Researcher: The target is 6-phosphogluconolactonase from Staphylococcus, possibly a single domain of it: MRTIGYIGTYTKKEGKGIYRFELDEQTGKVTEVDTGFELEASTYVNQHNKFLYAINREGENCGIASLEILENGELKLINKCLASTEGTGCYVDISPDGKYIFESVYGAGLARIYEGES

The starting design is a 64-residue minibinder: GRVIPIRPEDDNVEENVAEFVDEFFPDIRVATVLLLDEDTGRSVLMEIEYDEDGRPVVRKARRR

Backbone model:
């Protein structure tokens, strides 16, 4: 069994993006940790099939970045939908069929919905 | 720090993930960790935060 980890973080200092690590399947040890994809404010990540969705902000524009999880665990950008100025999201979920992405925005009392990748 | 094994099938995997994140990412406030099993495509999403004593805990874990 091969397991790859992806980490979205909210830190006091600037984070670099989505971090990635691999597990040694025999020992469970983390064998590699690197910046899997540079992405500002990638504070929450989630997955549906081969797609990884992350919170993203560029300046005042907030929304979601969509990435493809490649065969080797690398992340490739598909799209960014940063159409809101009403605050950075804090939660991402995807409908079971992958058609809808749900985003919650802390403190603003709102949610945003996006079309999922296919 | 000590080596903390992360085995997705272990009963204590959540505690081990939380300790790993705490040790590797100082000054973190919250984190999400997605463990992806590449053979099956299934995953576990863990939300990590700190309790009142400053200890890292998994607040929520969801399988997909």
């Amino acid at each position: 069994m091969r397991t790859i980890g992806y980490i979205g973080t909210y830190t006091k200092k600037e984070g670099k993006g989505i971090y990635r690590f691999e597990l040694d399947e025999q020992t469970g040890k983390v064998t590699e940790v690197d910046t899997g994809f540079e992405l500002e404010a990638s504070t929450y990540v989630n997955q549906h099939n081969k797609f990884l969705y992350a919170i993203n902000r560029e300046g005042e524009n907030c929304g979601i970045a969509s990435l493809e999880i490649l065969e080797n665990g690398e992340l490739k950008l598909i799209n960014k939908c940063l159409a809101s100025t009403e605050g950075t999201g804090c939660y991402v979920d995807i409908s079971p069929d992958g058609k809808y992405i749900f985003e919650s925005v802390y403190g603003a009392g709102l949610a945003r919905i996006y079309e999922g990748e296919s | 720090g000590r080596v903390i094994p992360i085995r997705p099938e272990d009963d204590n995997v959540e505690e081990n993930v939380a300790e790993f994140v705490d040790e590797f990412f100082p000054d973190i406030r919250v984190a999400t960790v997605l463990l992806l099993d590449e053979d099956t495509g299934r995953s576990v999403l863990m939300e990590i935060e700190y309790d009142e004593d400053g200890r890292p805990v998994v607040r929520k874990a969801r399988r997909r």

How does it sit on the target?

Modeller: Its first strand, from T32 to L36, pairs backbone to backbone with target G8, Y6 and I4. Binder F20, F25, V33 and L35 cover a hydrophobic patch around target I7, Y19 and F21. The binder's N-terminal loop lies along target T27 to K29, and its later strands reach target Y44, N46 and D93. All structures and outcomes here are inferred from computed predictions, not measured.

Researcher: Predict the consequence of the binder swaps E9R/D37G/D39E for target engagement.

Modeller: Probably weaker engagement, so the start remains the running best. Position 9 has no stable contact in either form, while 37 and 39 only graze the target's N-terminus. Farther off, binder P5 and I6 lose their hold on target G28. Glycine may loosen the first strand, but the local contacts don't explain the decline.

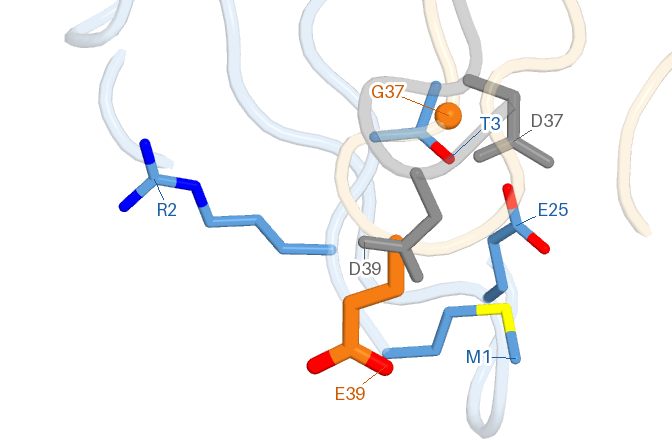
D37G and D39E beside target M1, R2, T3 and E25, with old side chains gray, new ones orange and target residues blue. Here and below, any dashes link polar atoms that lie close in one sampled model; the discussion ignores those that don't recur across predictions.

Researcher: I only have budget for variants that improve binding. Does L45I/R64A qualify?

Modeller: It doesn't; predicted binding drops sharply. Isoleucine at 45 still touches target N46 but no longer Y44. Alanine at 64 gives up both a hydrogen bond to target N46 and a salt bridge with D93. Either swap could be responsible.

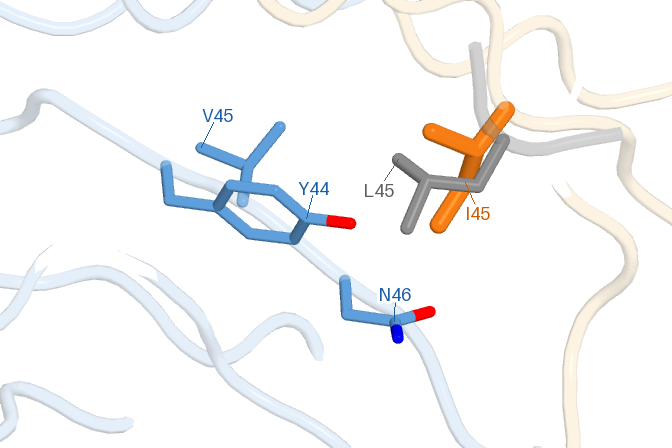
L45I beside target Y44, V45 and N46.

Researcher: Compared with the running best, does I6N/S43H have improved binding?

Modeller: No, predicted binding declines steeply. Binder I6 normally rests against target L23, and binder S43 hydrogen-bonds to target Q47. The variant cannot be placed reliably, so its contacts are unknown, though polar asparagine seems a poor partner for a leucine.

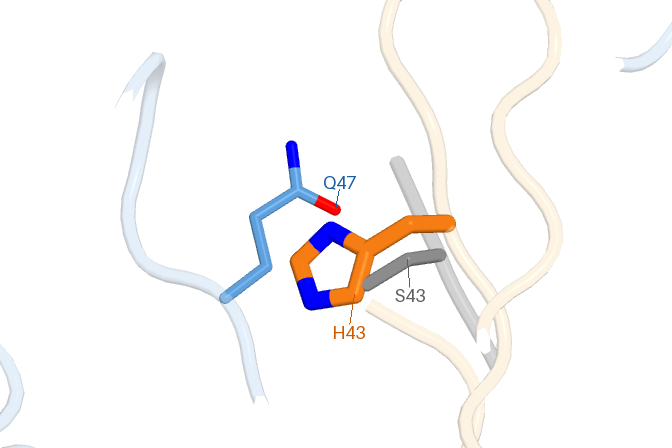
S43H beside target Q47.

Researcher: Is R7S/F24I predicted to strengthen or weaken binding?

Modeller: Predicted to weaken it. Serine loses the arginine's hydrogen bond to the backbone of target T27, and neighbouring binder P5 and I6 lose their contacts too. Isoleucine at 24 still meets target V33, so the disturbed loop is the likelier cause.

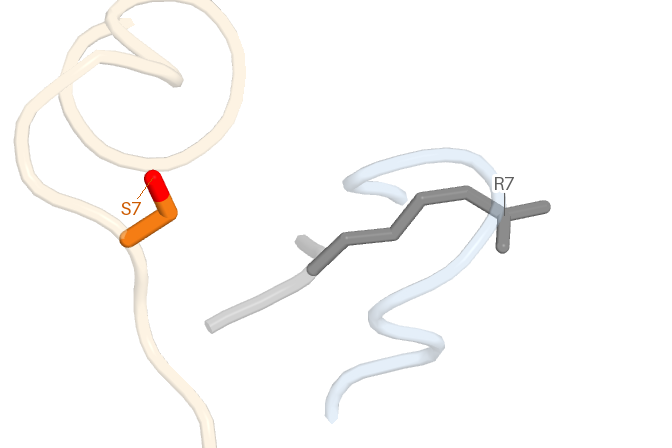
R7S, with the old binder laid onto the new pose and no target residue near enough to draw.

Researcher: What should F25M/T32S do to target engagement?

Modeller: Probably much stronger engagement, and this becomes the running best. Methionine keeps the phenylalanine's contacts with target I7 and Y19. Serine, lacking threonine's methyl, stops leaning on target Y44 and hydrogen-bonds to the backbone of target T43 as well as V45. Nearby, binder I28 shifts onto target E14 and G15. A more flexible hydrophobe or a better-placed hydroxyl could each account for the gain.

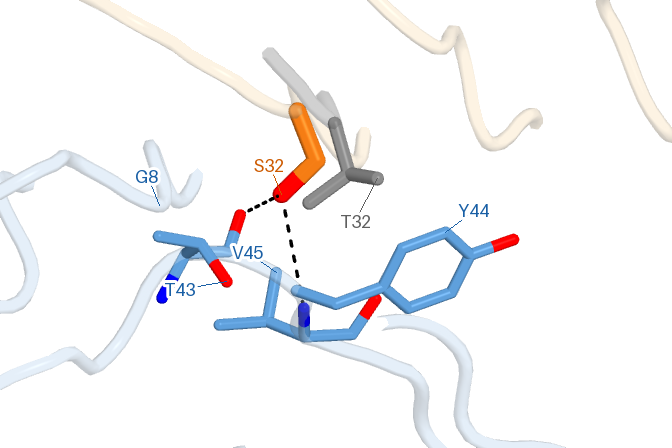
T32S among target G8, T43, Y44 and V45.

Researcher: Does V30Y/A31V earn a place in a budget reserved for better binders?

Modeller: It doesn't; modelled binding falls a long way. Tyrosine keeps target I7 and adds T9, while valine retains the alanine's contacts with target G8, Y10 and T43. However, binder F20 comes off target I7. The extra bulk may crowd the start of the paired strand.

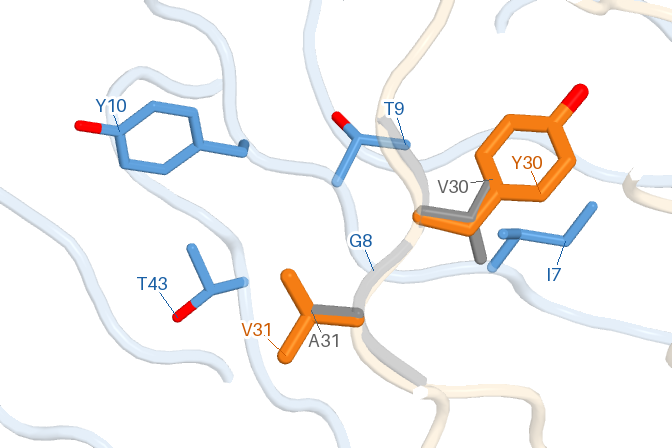
V30Y and A31V against target I7 to Y10 and T43.

Researcher: Does P5V/R7Q bind better than the running best?

Modeller: Yes, predicted binding improves, and both swaps carry forward. Proline only brushes the target, whereas valine settles onto target G28. Glutamine keeps the hydrogen bond to target T27, though not the one to Q26, and binder P8 now reaches target L23. The loop may seat better without a rigid proline at 5.

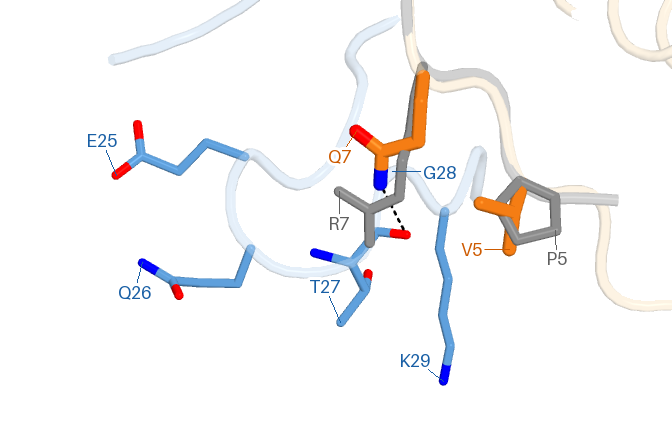
P5V and R7Q along target E25 to K29.

Researcher: Is F24Y/E38M/S43T expected to strengthen or weaken binding?

Modeller: Expected to strengthen it, giving a new running best. Tyrosine touches target V30 as well as V33. Methionine gives up the salt bridge to target R2, stays against R2 and I4, and adds I69, suggesting that this spot suits a flexible nonpolar chain. Threonine loses the serine's hydrogen bond to target Q47. The contributions cannot be separated.

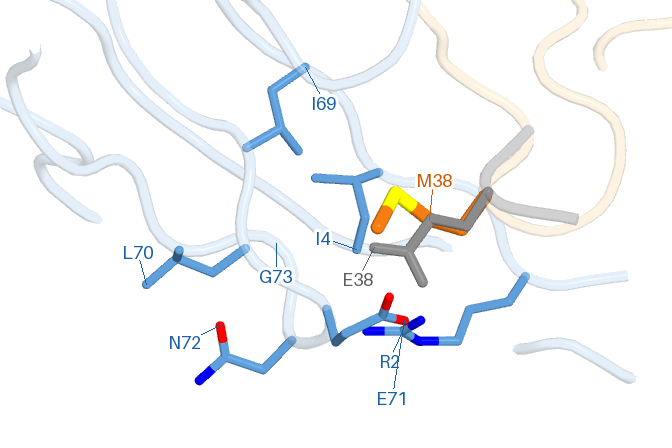
E38M among target R2, I4 and I69 to G73.

Researcher: Predict how R29K/L35F/E47I affects engagement.

Modeller: Probably weaker engagement. Lysine preserves the backbone pairing with target Y10. Isoleucine trades a hydrogen bond to target Y44 for contact with Y91. Phenylalanine spreads beyond target F21 to T3 and L23, while the binder's N-terminal loop loses hydrogen bonds to target T27 and V30. The larger ring may be displacing that loop.

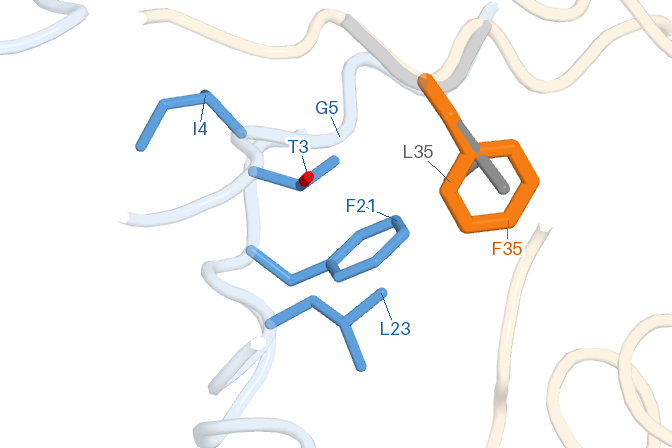
L35F among target T3, I4, G5, F21 and L23.

Researcher: If I pay only for improved binding, does L35H/M38Y qualify?

Modeller: It doesn't; computed binding goes down heavily. Histidine reaches target T3 and L23 just as phenylalanine does, and the binder's N-terminal loop again loses contacts. Tyrosine at 38 keeps only target I4, losing I69 and the backbone bond to R2. Rigid rings may fit poorly at both sites.

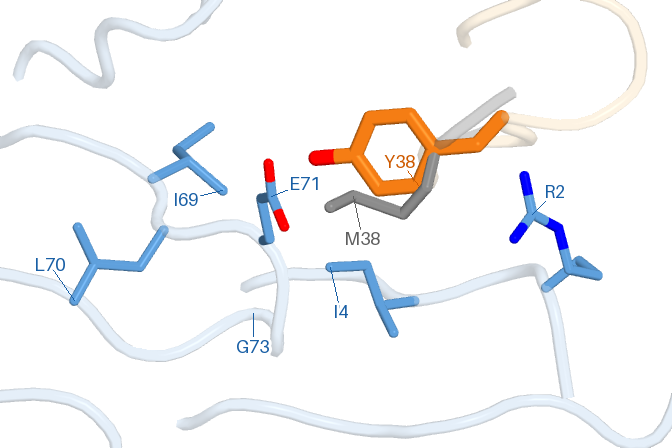
M38Y near target R2, I4 and I69.

Researcher: Against the running best, is binding improved with F20L/R64Y?

Modeller: No, predicted binding is on a par, so neither swap is kept. Leucine holds target F21 and V30 but loses I7 and V33, and tyrosine forfeits the salt bridge to target D93. Binder Y24 gains contacts along target V30 to E32, which may compensate. The salt bridge appears dispensable here.

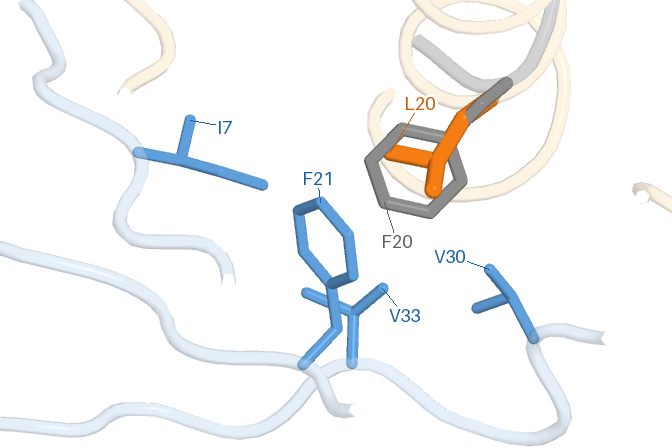
F20L facing target I7, F21, V30 and V33.

Researcher: Would V3W/I6V strengthen or weaken binding?

Modeller: It is predicted to weaken it greatly. Tryptophan merely skims target K29, where the valine sits snugly. The shorter side chain at 6 loses target V30 and scarcely reaches L23, and the backbone bond to target G28 disappears. Together the swaps seem to unseat the loop.

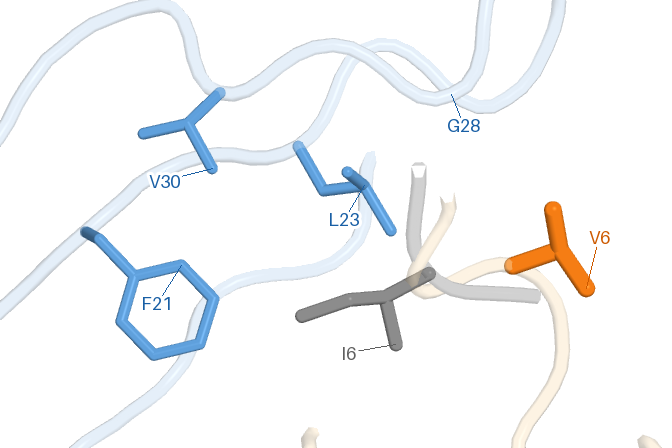
I6V near target F21, L23, G28 and V30.

Researcher: What is the likely consequence of L35F/L45Q for engagement?

Modeller: Probably weaker engagement. Glutamine stays on target Y44 and exchanges contact with N46 for a hydrogen bond to the backbone of target V45. Phenylalanine again adds target T3 and L23, while binder I4 loses its backbone bond to target V30. That recurrence points toward the ring at 35, although it never appears alone.

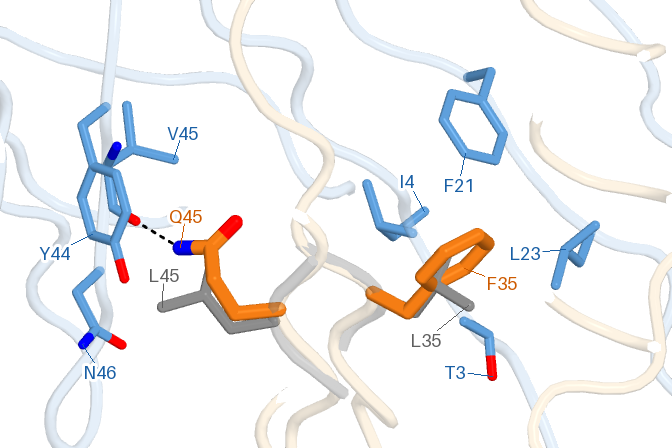
L35F and L45Q with target T3, F21, L23 and Y44 to N46.

Researcher: Does V5Y/E47L qualify for my budget as an improvement?

Modeller: It doesn't; predicted binding is flat, and the running best stands. Tyrosine adds target T27 to the contacts with G28 and K29. Leucine loses the hydrogen bond to target Y44 but lies against both Y44 and Y91. Either both positions are tolerant or the effects cancel.

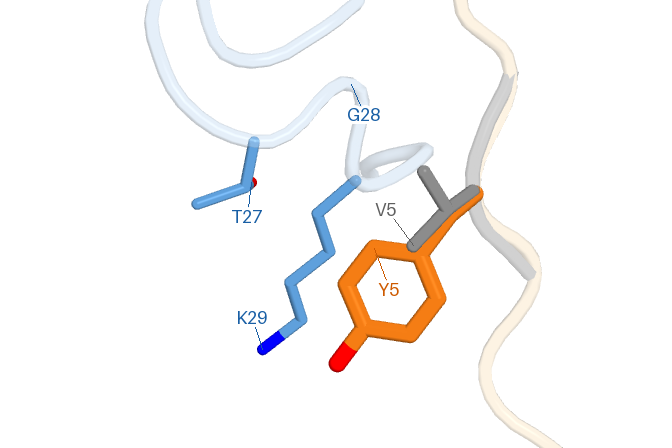
V5Y along target T27, G28 and K29.

Researcher: Does the R2P/S32T version improve on the running best?

Modeller: No, modelled binding declines severely. Binder position 2 makes no lasting contact either way. Threonine regains target Y44 but loses the hydrogen bond to target T43, and the binder's N-terminal loop slips from target K29 and V30. The cause could be that lost bond or proline reshaping the loop.

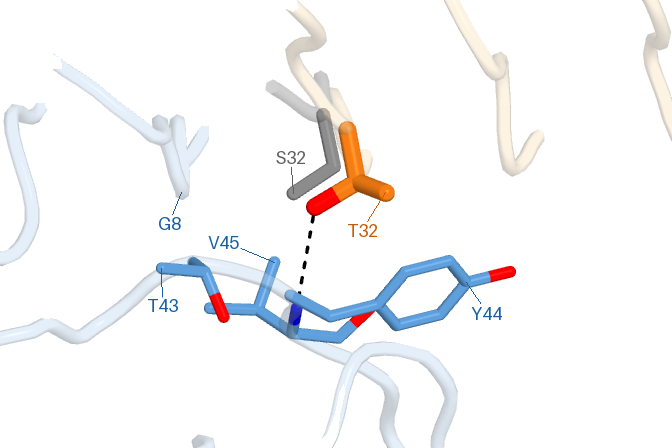
S32T among target G8, T43, Y44 and V45.

Researcher: Is Q7R/R29E/S32T predicted to strengthen or weaken binding?

Modeller: Neither; predicted binding stays about the same, and the swaps are dropped. Positions 7 and 29 keep their hydrogen bonds to the backbones of target T27 and Y10 despite the charge changes. This time threonine bonds to both target T43 and V45, so keeping those bonds may matter more than which residue supplies the hydroxyl.

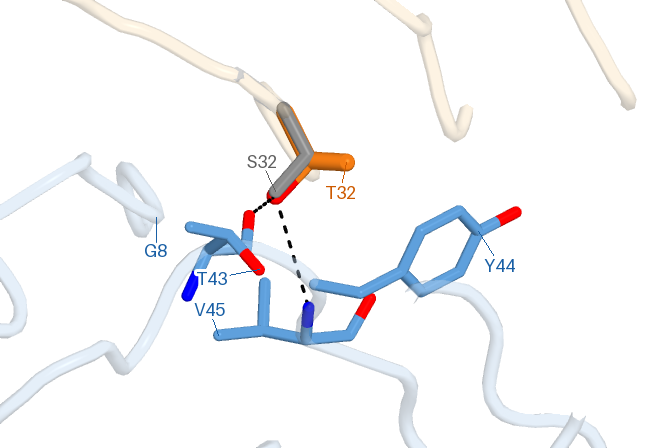
S32T beside target G8 and T43 to V45.

Researcher: Predict the effect of I6L/L36F on engagement.

Modeller: Probably weaker engagement. Both positions keep their contacts, with leucine adding target F21 and phenylalanine adding target Y6. Yet binder I4 loses its bond to target V30, and binder F20 leaves target I7. The new shapes may gain local contact at the expense of the surrounding fit.

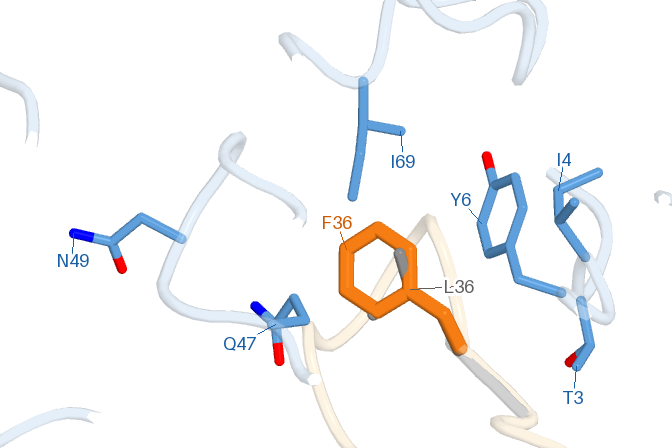
L36F among target I4, Y6, Q47 and I69.

Researcher: With funds only for stronger binders, should I include F20Y/A31L/L34F?

Modeller: No; expected binding goes far down. In the running best, F20 lies on the hydrophobic patch, and A31 and L34 pair with target G8 and Y6. The variant has no dependable placement, so crowding by the larger side chains is only a guess.

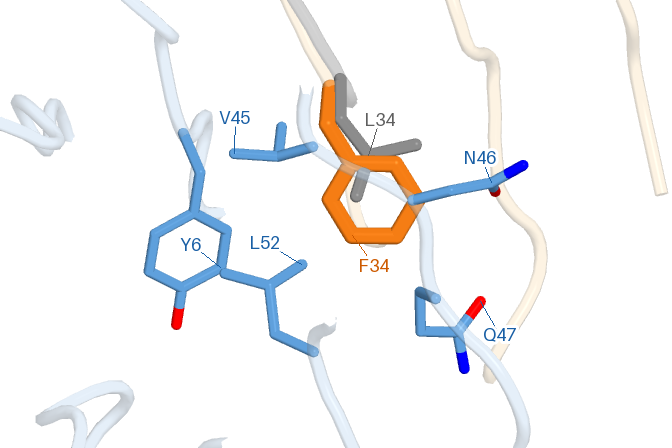
L34F near target Y6, V45, N46, Q47 and L52.

Researcher: Which design is best overall?

Modeller: The one carrying P5V/R7Q/F24Y/F25M/T32S/E38M/S43T. It has a confidently modelled interface and is predicted to bind far better than the start: GRVIVIQPEDDNVEENVAEFVDEYMPDIRVASVLLLDMDTGRTVLMEIEYDEDGRPVVRKARRR

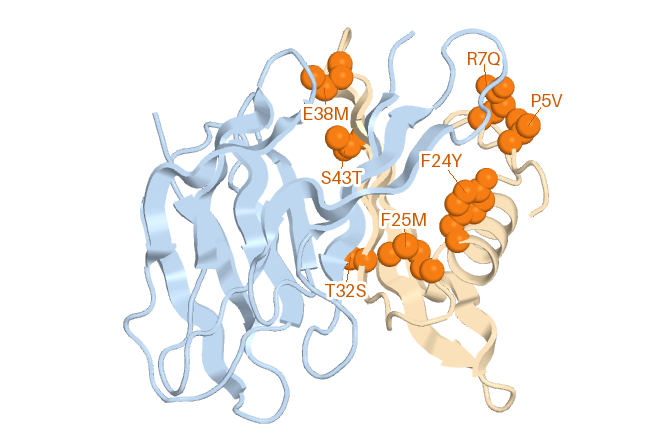
The final complex, with the target pale blue, the binder pale orange and side chains that differ from the start as orange spheres.

Researcher: What does this target want from a binder?

Modeller: The predictions favor backbone pairing from binder 29 to 38 along target Y10 to R2. Side-chain preferences are inferences, because the swaps come in groups. That stretch does best with small alanine at 31, a hydroxyl at 32 reaching target T43 and V45, leucines at 34 to 36, and methionine at 38 against target I4 and I69.

Binder F20, Y24 and M25 supply nonpolar cover for target I7, Y19, F21, V30 and V33. The binder's N-terminal loop should stay seated, with I6 on target L23, V5 on target G28 and a hydrogen-bond donor at 7 for target T27. Binder L45 spans target Y44 and N46, while binder 29 and 47 seem to accept varied side chains.

The predictions disfavor rings at 35, added bulk around 30 and 31, replacing I6, and new contacts that come at the cost of the loop's backbone bonds.